Redesigning a nanobody against a peptidyl-prolyl cis-trans isomerase

The target, an isomerase from Actinomycetes: MENMNVSGEFGRKPTLEFTDSTPSDELLVEVLHEGDGQVVEPGDTIHCHYLGQVWDGNVFDNSYDRGAPLSFQIGVGMVIPGWDEGLVGKRVGDRVLLSIPAELGYGERGVPQAGIPGGATLVFVTDILGVN

The starting nanobody: EVQLVESGGGVVQPGGSLRLSCAASGFTSGGYLNYWYRQAAGIERELIATIITEDNTEYVDSVKGRFTISRDNSENTMYLQMNSLRAEDTGLYYCARRLSLLLRYYYWGQGTLVTVSS

Modelled complex:
């Protein structure tokens, strides 16, 4: 993805570095590591490790330090829209880079108490570990 | 199965204190954001206190300086220390947990009743 770099291997906590403070205003999706597993379909329960970071800002959450993947139903509105749109159609074993504009994330309100200002573009690195 | 169970409610006089507990079970790790809500009769449930993973706390103005949210080292139990209680604090108190900012779903306890009356 332009204007940023991701370090680290699938399954391990990544580090993100930004070369520009100006993100895209659109959802950008890039597969950093291709898996060969089952394709993720709407309604599937998937298991992910992830790191979420404000564009050129703070890491606000990650599952790697918590030691447990997040499990949830994809494509049905249980997560922020940028995840539903970005992860459906990906495969188990993919490492997916998501740049999520505010309208597909936390909107104009943000989550200030978690360090996410209103209007923030979010960057996620998501490892799809499994599907049930 | 995941479960939140509140305890510590009861009857107390104005100016008194209570400490509510929220026991969490079935979670693989501590909750990311943890909340206390309260609900008086005929009113919508009101968020009153928040604590996040880094012990960052926020309170609604009506309880600032009187209530303190906290959690234990294991993150299995969350507390609400309530001091200088007033009649308007009467209500059903709920704990809630959100495992990740990504999830729109909250886990809820069943509530514990607090009654402040002379």
């Amino acid at each position: 993805m332009e204007n940023m770099n991701v370090s680290g291997e699938f399954g391990r906590k990544p580090t993100l570095e930004f070369t520009d403070s100006t993100p895209s205003d659109e959802l950008l999706v890039e597969v950093l590591h291709e898996g060969d597993g089952q394709v993720v379909e709407p309604g599937d329960t998937i298991h992910c490790h992830y790191l979420g970071q404000v564009w050129d800002g703070n890491v606000f959450d990650n599952s790697y330090d918590r030691g447990a993947p997040l499990s949830f139903q994809i494509g049905v509105g249980m997560v922020i829209p940028g995840w539903d749109e970005g992860l459906v159609g990906k495969r188990v074993g993919d490492r997916v880079l998501l740049s999520i504009p505010a309208e597909l994330g936390y909107g104009e309100r943000g989550v200030p108490q978690a360090g996410i200002p209103g209007g923030a573009t979010l960057v996620f690195v998501t490892d799809i570990l499994g599907v049930n | 199965e995941v479960q939140l169970v509140e305890s510590g409610g009861g009857v107390v006089q104005p100016g008194g204190s209570l400490r509510l507990s929220c026991a969490a079970s079935g979670f693989t790790s501590g909750g990311y954001l943890n909340y206390w809500y309260r609900q008086a009769a005929g009113i919508e449930r009101e968020l009153i206190a928040t604590i996040i993973t880094e012990d960052n706390t926020e309170y609604v103005d009506s309880v600032k300086g009187r209530f303190t949210i906290s959690r234990d080292n294991s993150e299995n139990t969350m507390y609400l220390q309530m001091n200088s209680l007033r009649a308007e604090d009467t209500g059903l108190y709920y704990c809630a947990r959100r495992l990740s900012l990504l999830l729109r779903y909250y886990y809820w306890g069943q509530g514990t009743l607090v009654t402040v009356s002379s």

The site centres on a hydrophobic pocket lined by target Y50, L70, I80, W83 and F124. Around it lie target D61, R66 and Y106 and the loops carrying target M78 and Q113. The nanobody reaches into the pocket with its CDR3 loop, while CDR2 meets target Q113. Residues are numbered sequentially along each chain, not by an antibody scheme.

All structures and binding changes here come from a computational model, not from experiment. Each mutant makes swaps in the working design, the best binder so far.

1. Binder L103 rests against target L70 and F72. What does L to N at position 103 do? Prediction: The mutant is predicted to bind more weakly, and the model cannot place it reliably. A polar amide probably suits this oily patch less well than leucine.

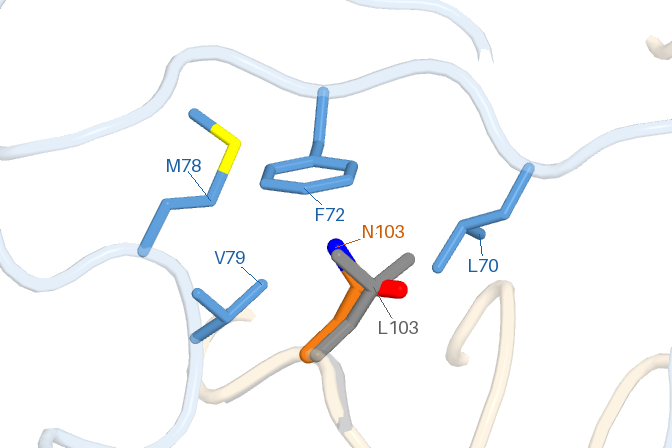
L to N at position 103 near target L70 and F72, with the old side chain gray, the new one orange and target residues blue. Dashes in these pictures mark polar contacts in a single prediction; the discussion ignores those that don't recur across predictions.

2. Binder L33 has no stable contact, L102 fills the pocket, and R104 lies against target M78 and P81. How do L to I at position 33, L to Y at 102 and R to N at 104 fare? Prediction: They are strongly disfavored by the calculation, and no dependable structure emerges. Tyrosine may be too large for the pocket, though no swap is tested alone.

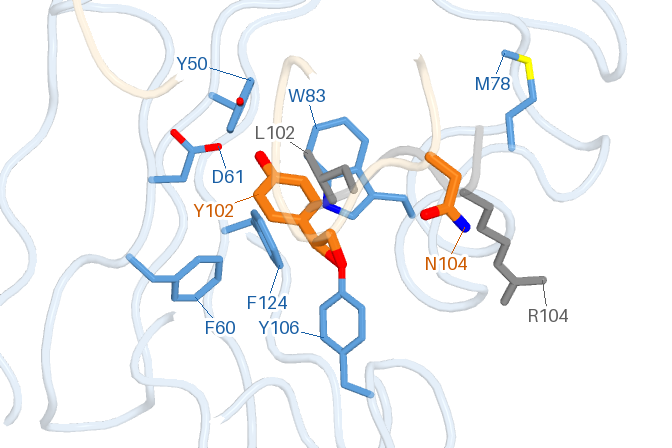
L to Y at position 102 and R to N at 104, with target Y50, M78 and W83.

3. Binder S100 hydrogen-bonds to target Y50 and D61, while binder L101 touches target F60 and Y106. What follows from S to F at position 100, L to I at 101 and, beside target L70 and F72, L to W at 103? Prediction: Predicted affinity is far lower, and the binding geometry is uncertain. Losing the serine hydroxyl and adding two large rings could both contribute.

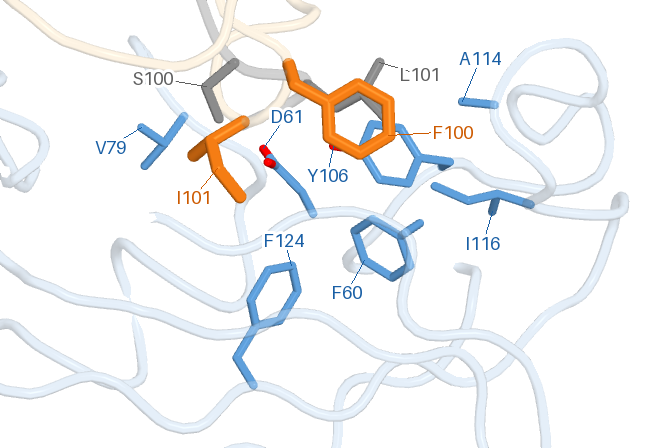
S to F at position 100 and L to I at 101, with target F60, D61 and Y106.

4. Binder E58 leans on target Q113. What if E to R at position 58 joins L to F at 101, beside target F60 and Y106, and L to A at 102, in the pocket? Prediction: This mutant underperforms in silico and has no trustworthy placement. Alanine may leave the pocket underfilled, but its effect cannot be separated from the others.

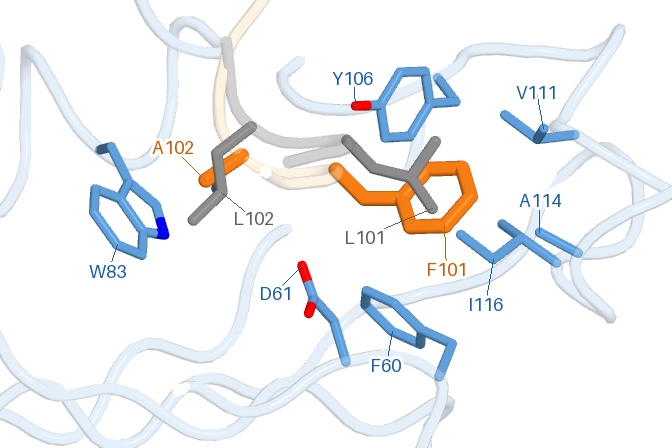
L to F at position 101 and L to A at 102, with target F60, W83 and Y106.

5. Binder L102 touches target Y50, L70, I80, W83 and F124, and its backbone hydrogen-bonds to that of target I80. What does L to V at position 102 do alone? Prediction: The mutant is predicted to bind more tightly and becomes the working design. Valine keeps the backbone bond and still meets target W83 and F124. A compact hydrophobic residue seems sufficient here, although the reduced contacts do not explain the gain.

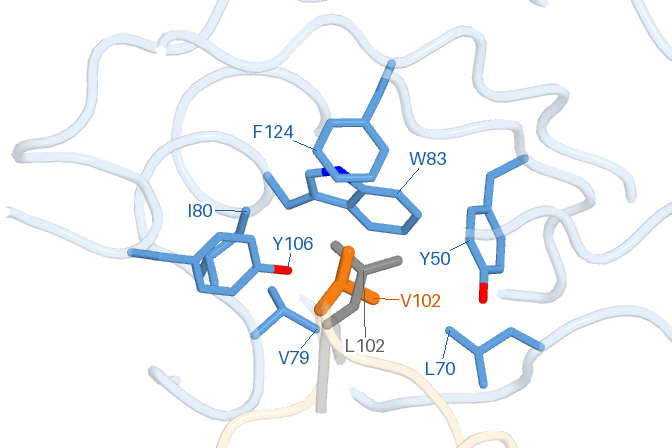
L to V at position 102, with target I80, W83 and F124.

6. Binder S100 bonds to target Y50, binder V102 occupies the pocket, and binder R104 runs along target M78, V79 and I80. What comes of S to A at position 100, V to G at 102 and R to G at 104? Prediction: The set is predicted to be very harmful, leaving the complex poorly defined. The likely costs are a missing hydroxyl, lost packing and a floppier loop.

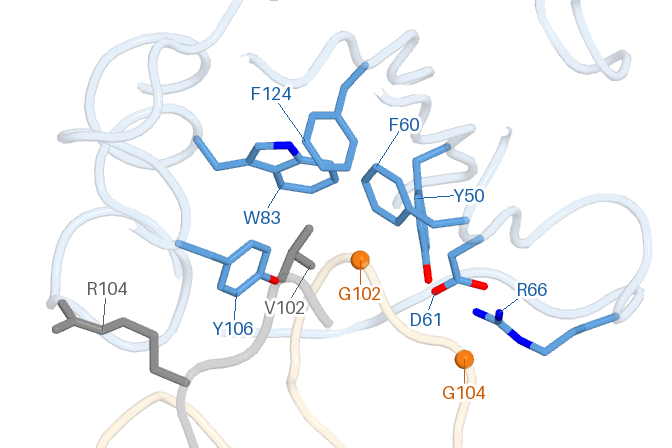
V to G at position 102 and R to G at 104, with target Y50, W83 and F124.

7. In CDR2, binder I52 only grazes target Q113, and binder E54 has no lasting partner. How does the model treat I to Y at position 52 and E to N at 54, together with R to Y at 104 on the target's M78 loop? Prediction: Predicted affinity is much higher, and all three swaps enter the working design. Binder Y52 lies against target V111, Q113 and A114, binder N54 hydrogen-bonds to the backbone of target Q113, and binder Y104 keeps arginine's contacts. Elsewhere, the binder gains contacts with target R66, A68 and L70 and loses some with target F60 and D61. A fuller grip on the Q113 loop is a plausible cause, but the credit belongs to the set.

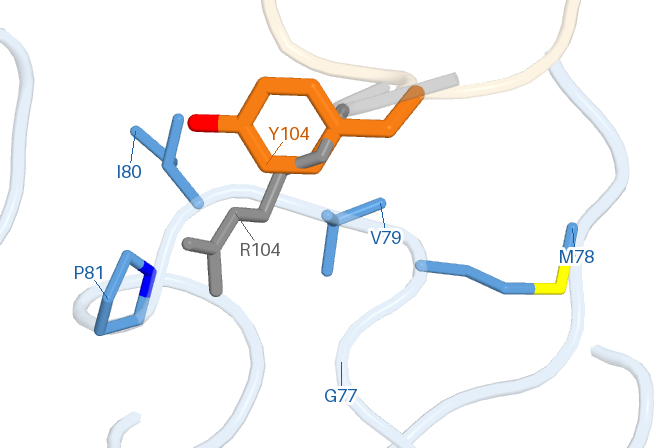
R to Y at position 104, with target M78, V79 and I80.

8. Binder G31 brushes target R66, binder L99 touches target L70, and binder V102 meets target I80, W83 and F124. What about G to S at position 31, L to I at 99 and V to L at 102? Prediction: The combination outperforms the working design in silico and replaces it. Binder I99 adds target R66, and binder L102 adds target Y50, L70 and V79, while binder S31 stays marginal. Binder T28 gains a hydrogen bond to the backbone of target R66, and binder S100 leaves target L70. Broader packing may help, yet valine beats leucine when compared alone in mutant 5, so leucine need not be the cause.

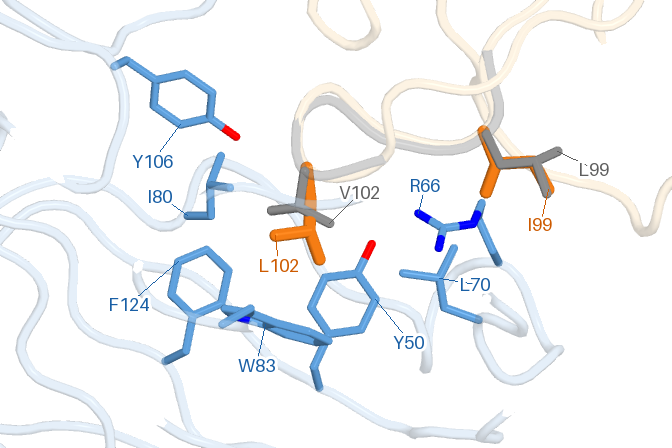
L to I at position 99 and V to L at 102, with target R66, L70 and W83.

9. Binder T57 skims target Q113, binder I99 spans target R66 and L70, and binder Y105 sits on target M78. Where do T to N at position 57, I to L at 99 and Y to W at 105 lead? Prediction: The mutant is predicted to bind far more weakly. Positions 57 and 105 keep their contacts, but binder L99, T28 and Y32 all lose their hold on target R66. Isoleucine's branching may help organize that edge of the interface.

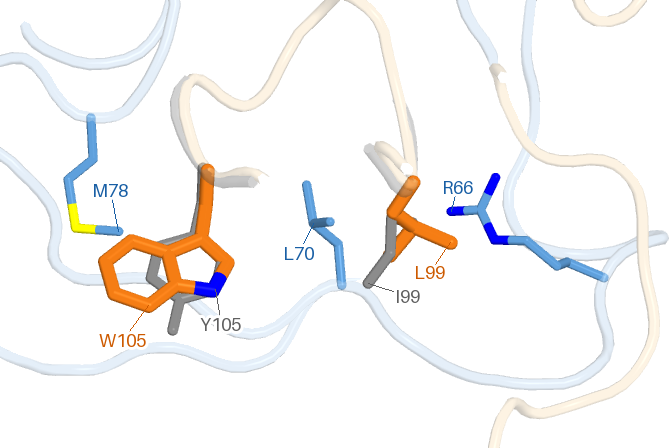
I to L at position 99 and Y to W at 105, with target R66, L70 and M78.

10. Binder N54 bonds to target Q113, binder S100 bonds to target Y50 and D61, and binder L102 fills the pocket. What happens with N to M at position 54, S to N at 100 and L to Y at 102? Prediction: The calculation heavily disfavors them and settles on no clear arrangement. Tyrosine may crowd the pocket, and methionine cannot replace an amide's hydrogen bond.

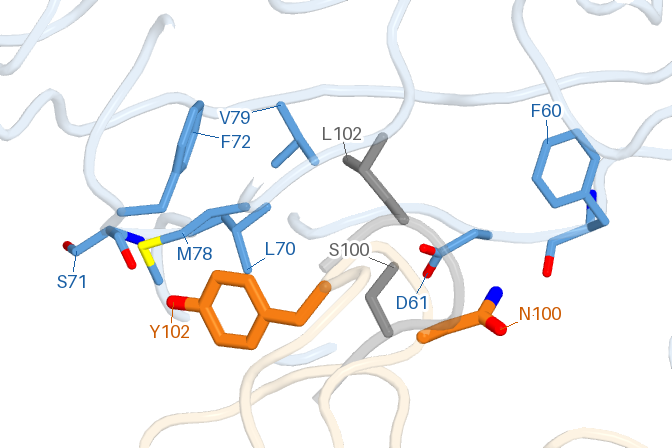
S to N at position 100 and L to Y at 102, overlaid on the working design's pose near target D61 and L70.

11. Binder Y104 covers target M78, V79 and I80 and shares a backbone hydrogen bond with target M78. What is the effect of Y to G at position 104? Prediction: Predicted affinity is sharply lower. The backbone bond survives, but the packing disappears, and binder L103 loses target L70 and F72. The side chain probably both covers the target loop and steadies its neighbour.

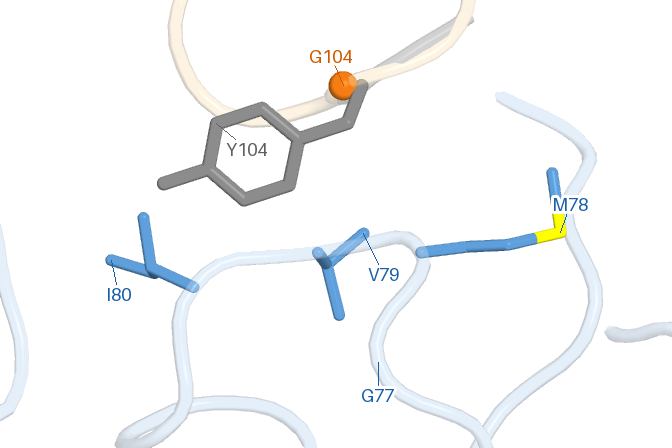
Y to G at position 104, with target M78, V79 and I80.

12. Binder T28 bonds to target R66, binder S29 grazes target D65 and R66, and binder Y52 covers target V111, Q113 and A114. How do T to E at position 28, S to D at 29 and Y to L at 52 perform? Prediction: They underperform badly in silico. Binder E28 trades the hydrogen bond for contact with target A68, binder D29 stays peripheral, and binder L52 misses target V111. Binder Y32 and L103 also lose target R66 and L70, respectively, suggesting a loosening at several points.

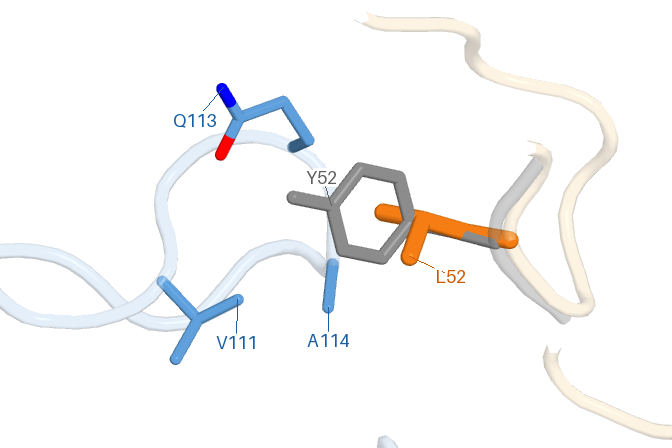
Y to L at position 52, with target V111, Q113 and A114.

13. Binder Y52, I99 and L102 engage the target's Q113 loop, R66 edge and pocket, respectively. What results from Y to I at position 52, I to H at 99 and L to G at 102? Prediction: The swaps are predicted to be highly harmful, and no reliable complex is found. Emptying the pocket while altering two flanking contacts probably removes too much packing.

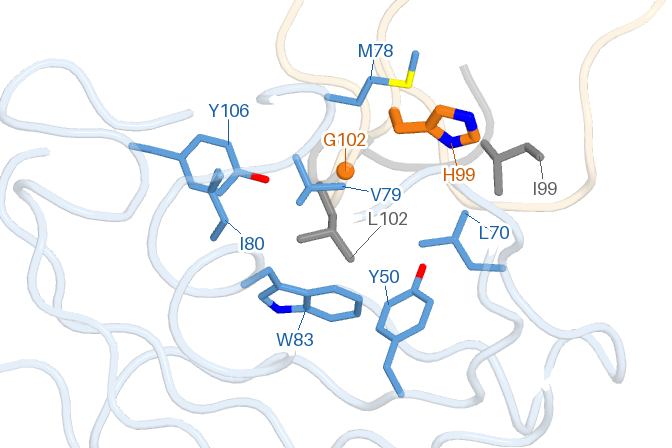
I to H at position 99 and L to G at 102, with target L70, I80 and W83.

14. Binder L101 touches target Y106 and V111, and its backbone hydrogen-bonds to target Y106. What does L to F at position 101 do alone? Prediction: This mutant is predicted to bind much more weakly. The ring adds contact with target A114, but the hydrogen bond is gone and binder Y52 loses target V111. The extra bulk seems to displace useful interactions.

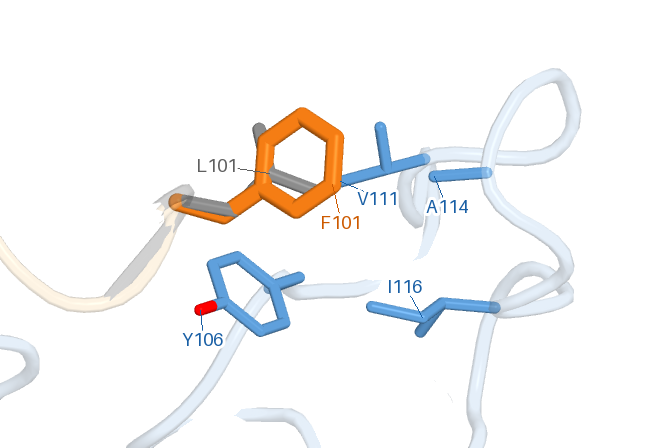
L to F at position 101, with target Y106, V111 and A114.

15. Binder N54 and N56 both hydrogen-bond to the backbone of target Q113. What if N to S at positions 54 and 56 accompanies L to F at 102, in the pocket? Prediction: The trio is strongly disfavored by the calculation. Binder S54 keeps its bond, F102 keeps leucine's contacts and L103 gains target V79. However, hydrogen bonds vanish from binder positions 56, 100 and 28 to target Q113, Y50 and R66, respectively. Those polar losses may account for the drop.

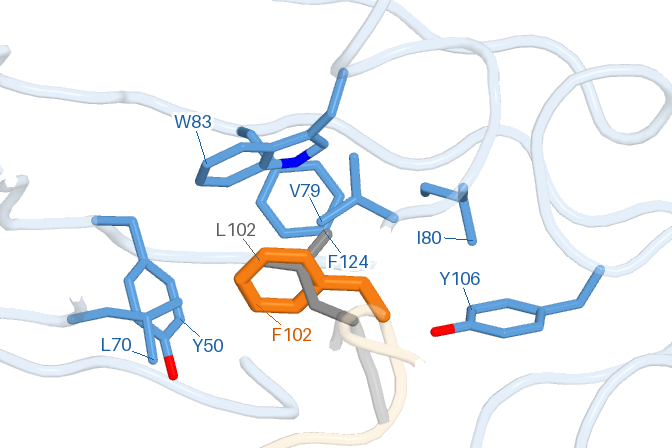
L to F at position 102, with target Y50, W83 and F124.

16. Binder S29 lightly touches target D65 and R66, binder N56 bonds to target Q113, and binder L102 sits in the pocket. How do S to F at position 29, N to D at 56 and L to H at 102 fare? Prediction: Predicted affinity is far lower, with the binder's placement unresolved. Histidine may be too polar for the pocket, and charged aspartate cannot donate a hydrogen bond as asparagine can.

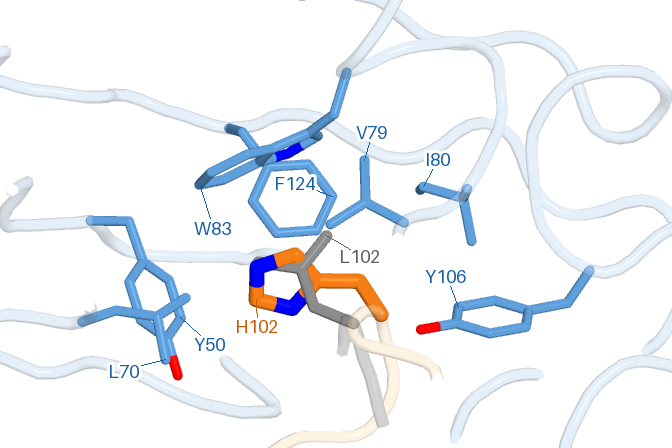
L to H at position 102, with target I80, W83 and F124.

17. Binder T28 and I99 both contact target R66, and binder Y104 lines the target's M78 loop. What comes of T to S at position 28, I to G at 99 and Y to G at 104? Prediction: The mutant underperforms by a wide margin in silico and yields no convincing structure. Glycine at 104 is costly alone in mutant 11, and another at 99 may loosen CDR3 further.

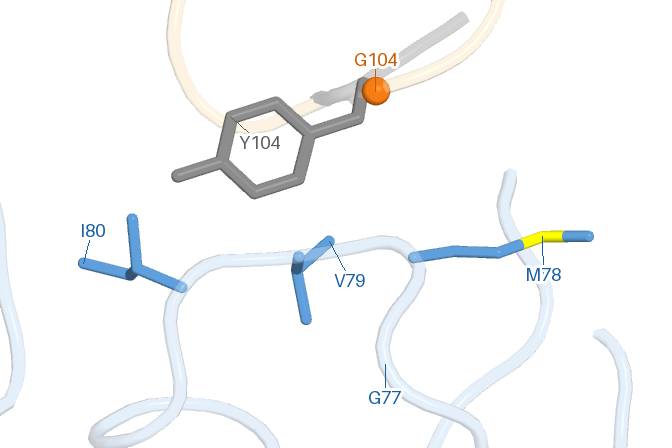
Y to G at position 104, with target G77, M78, V79 and I80.

The best design is mutant 8, whose predicted affinity is far higher than the starting nanobody's and whose interface is modelled with confidence. It carries G to S at position 31, I to Y at 52, E to N at 54, L to I at 99 and R to Y at 104, with position 102 back at leucine.

Its sequence: EVQLVESGGGVVQPGGSLRLSCAASGFTSGSYLNYWYRQAAGIERELIATIYTNDNTEYVDSVKGRFTISRDNSENTMYLQMNSLRAEDTGLYYCARRISLLLYYYYWGQGTLVTVSS

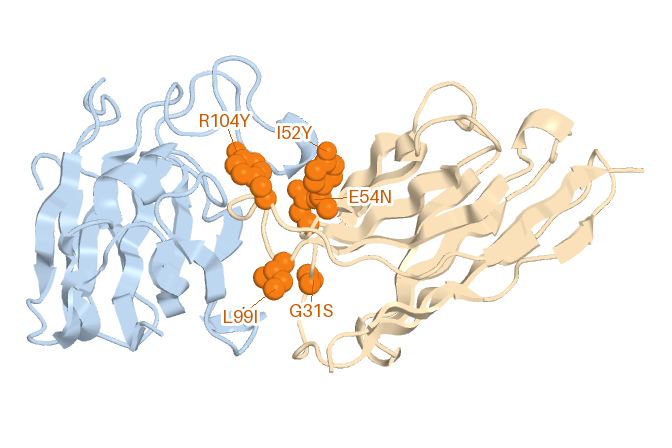
The final complex, with the target pale blue, the binder pale orange and side chains that differ from the start as orange spheres.

The predictions favor a largely hydrophobic CDR3 held by backbone hydrogen bonds to target M78, I80 and Y106. At its centre, binder position 102 does best with valine or leucine. Every mutant with a ring, alanine or glycine there falls behind, though always alongside other swaps. Single swaps give the firmest lessons, favoring leucine over phenylalanine at 101, leucine over asparagine at 103 and tyrosine over glycine at 104.

Around this core, the evidence comes from combined swaps. The calculation favors a small hydroxyl at binder position 100 for target Y50 and D61, and isoleucine at 99 with threonine at 28 for target R66. Against the target's Q113 loop, it favors tyrosine at binder position 52 and asparagines at 54 and 56. The changes to avoid, by these predictions, are glycines in the contacting stretch of CDR3, polar groups on the oily patches, and added bulk that costs existing hydrogen bonds.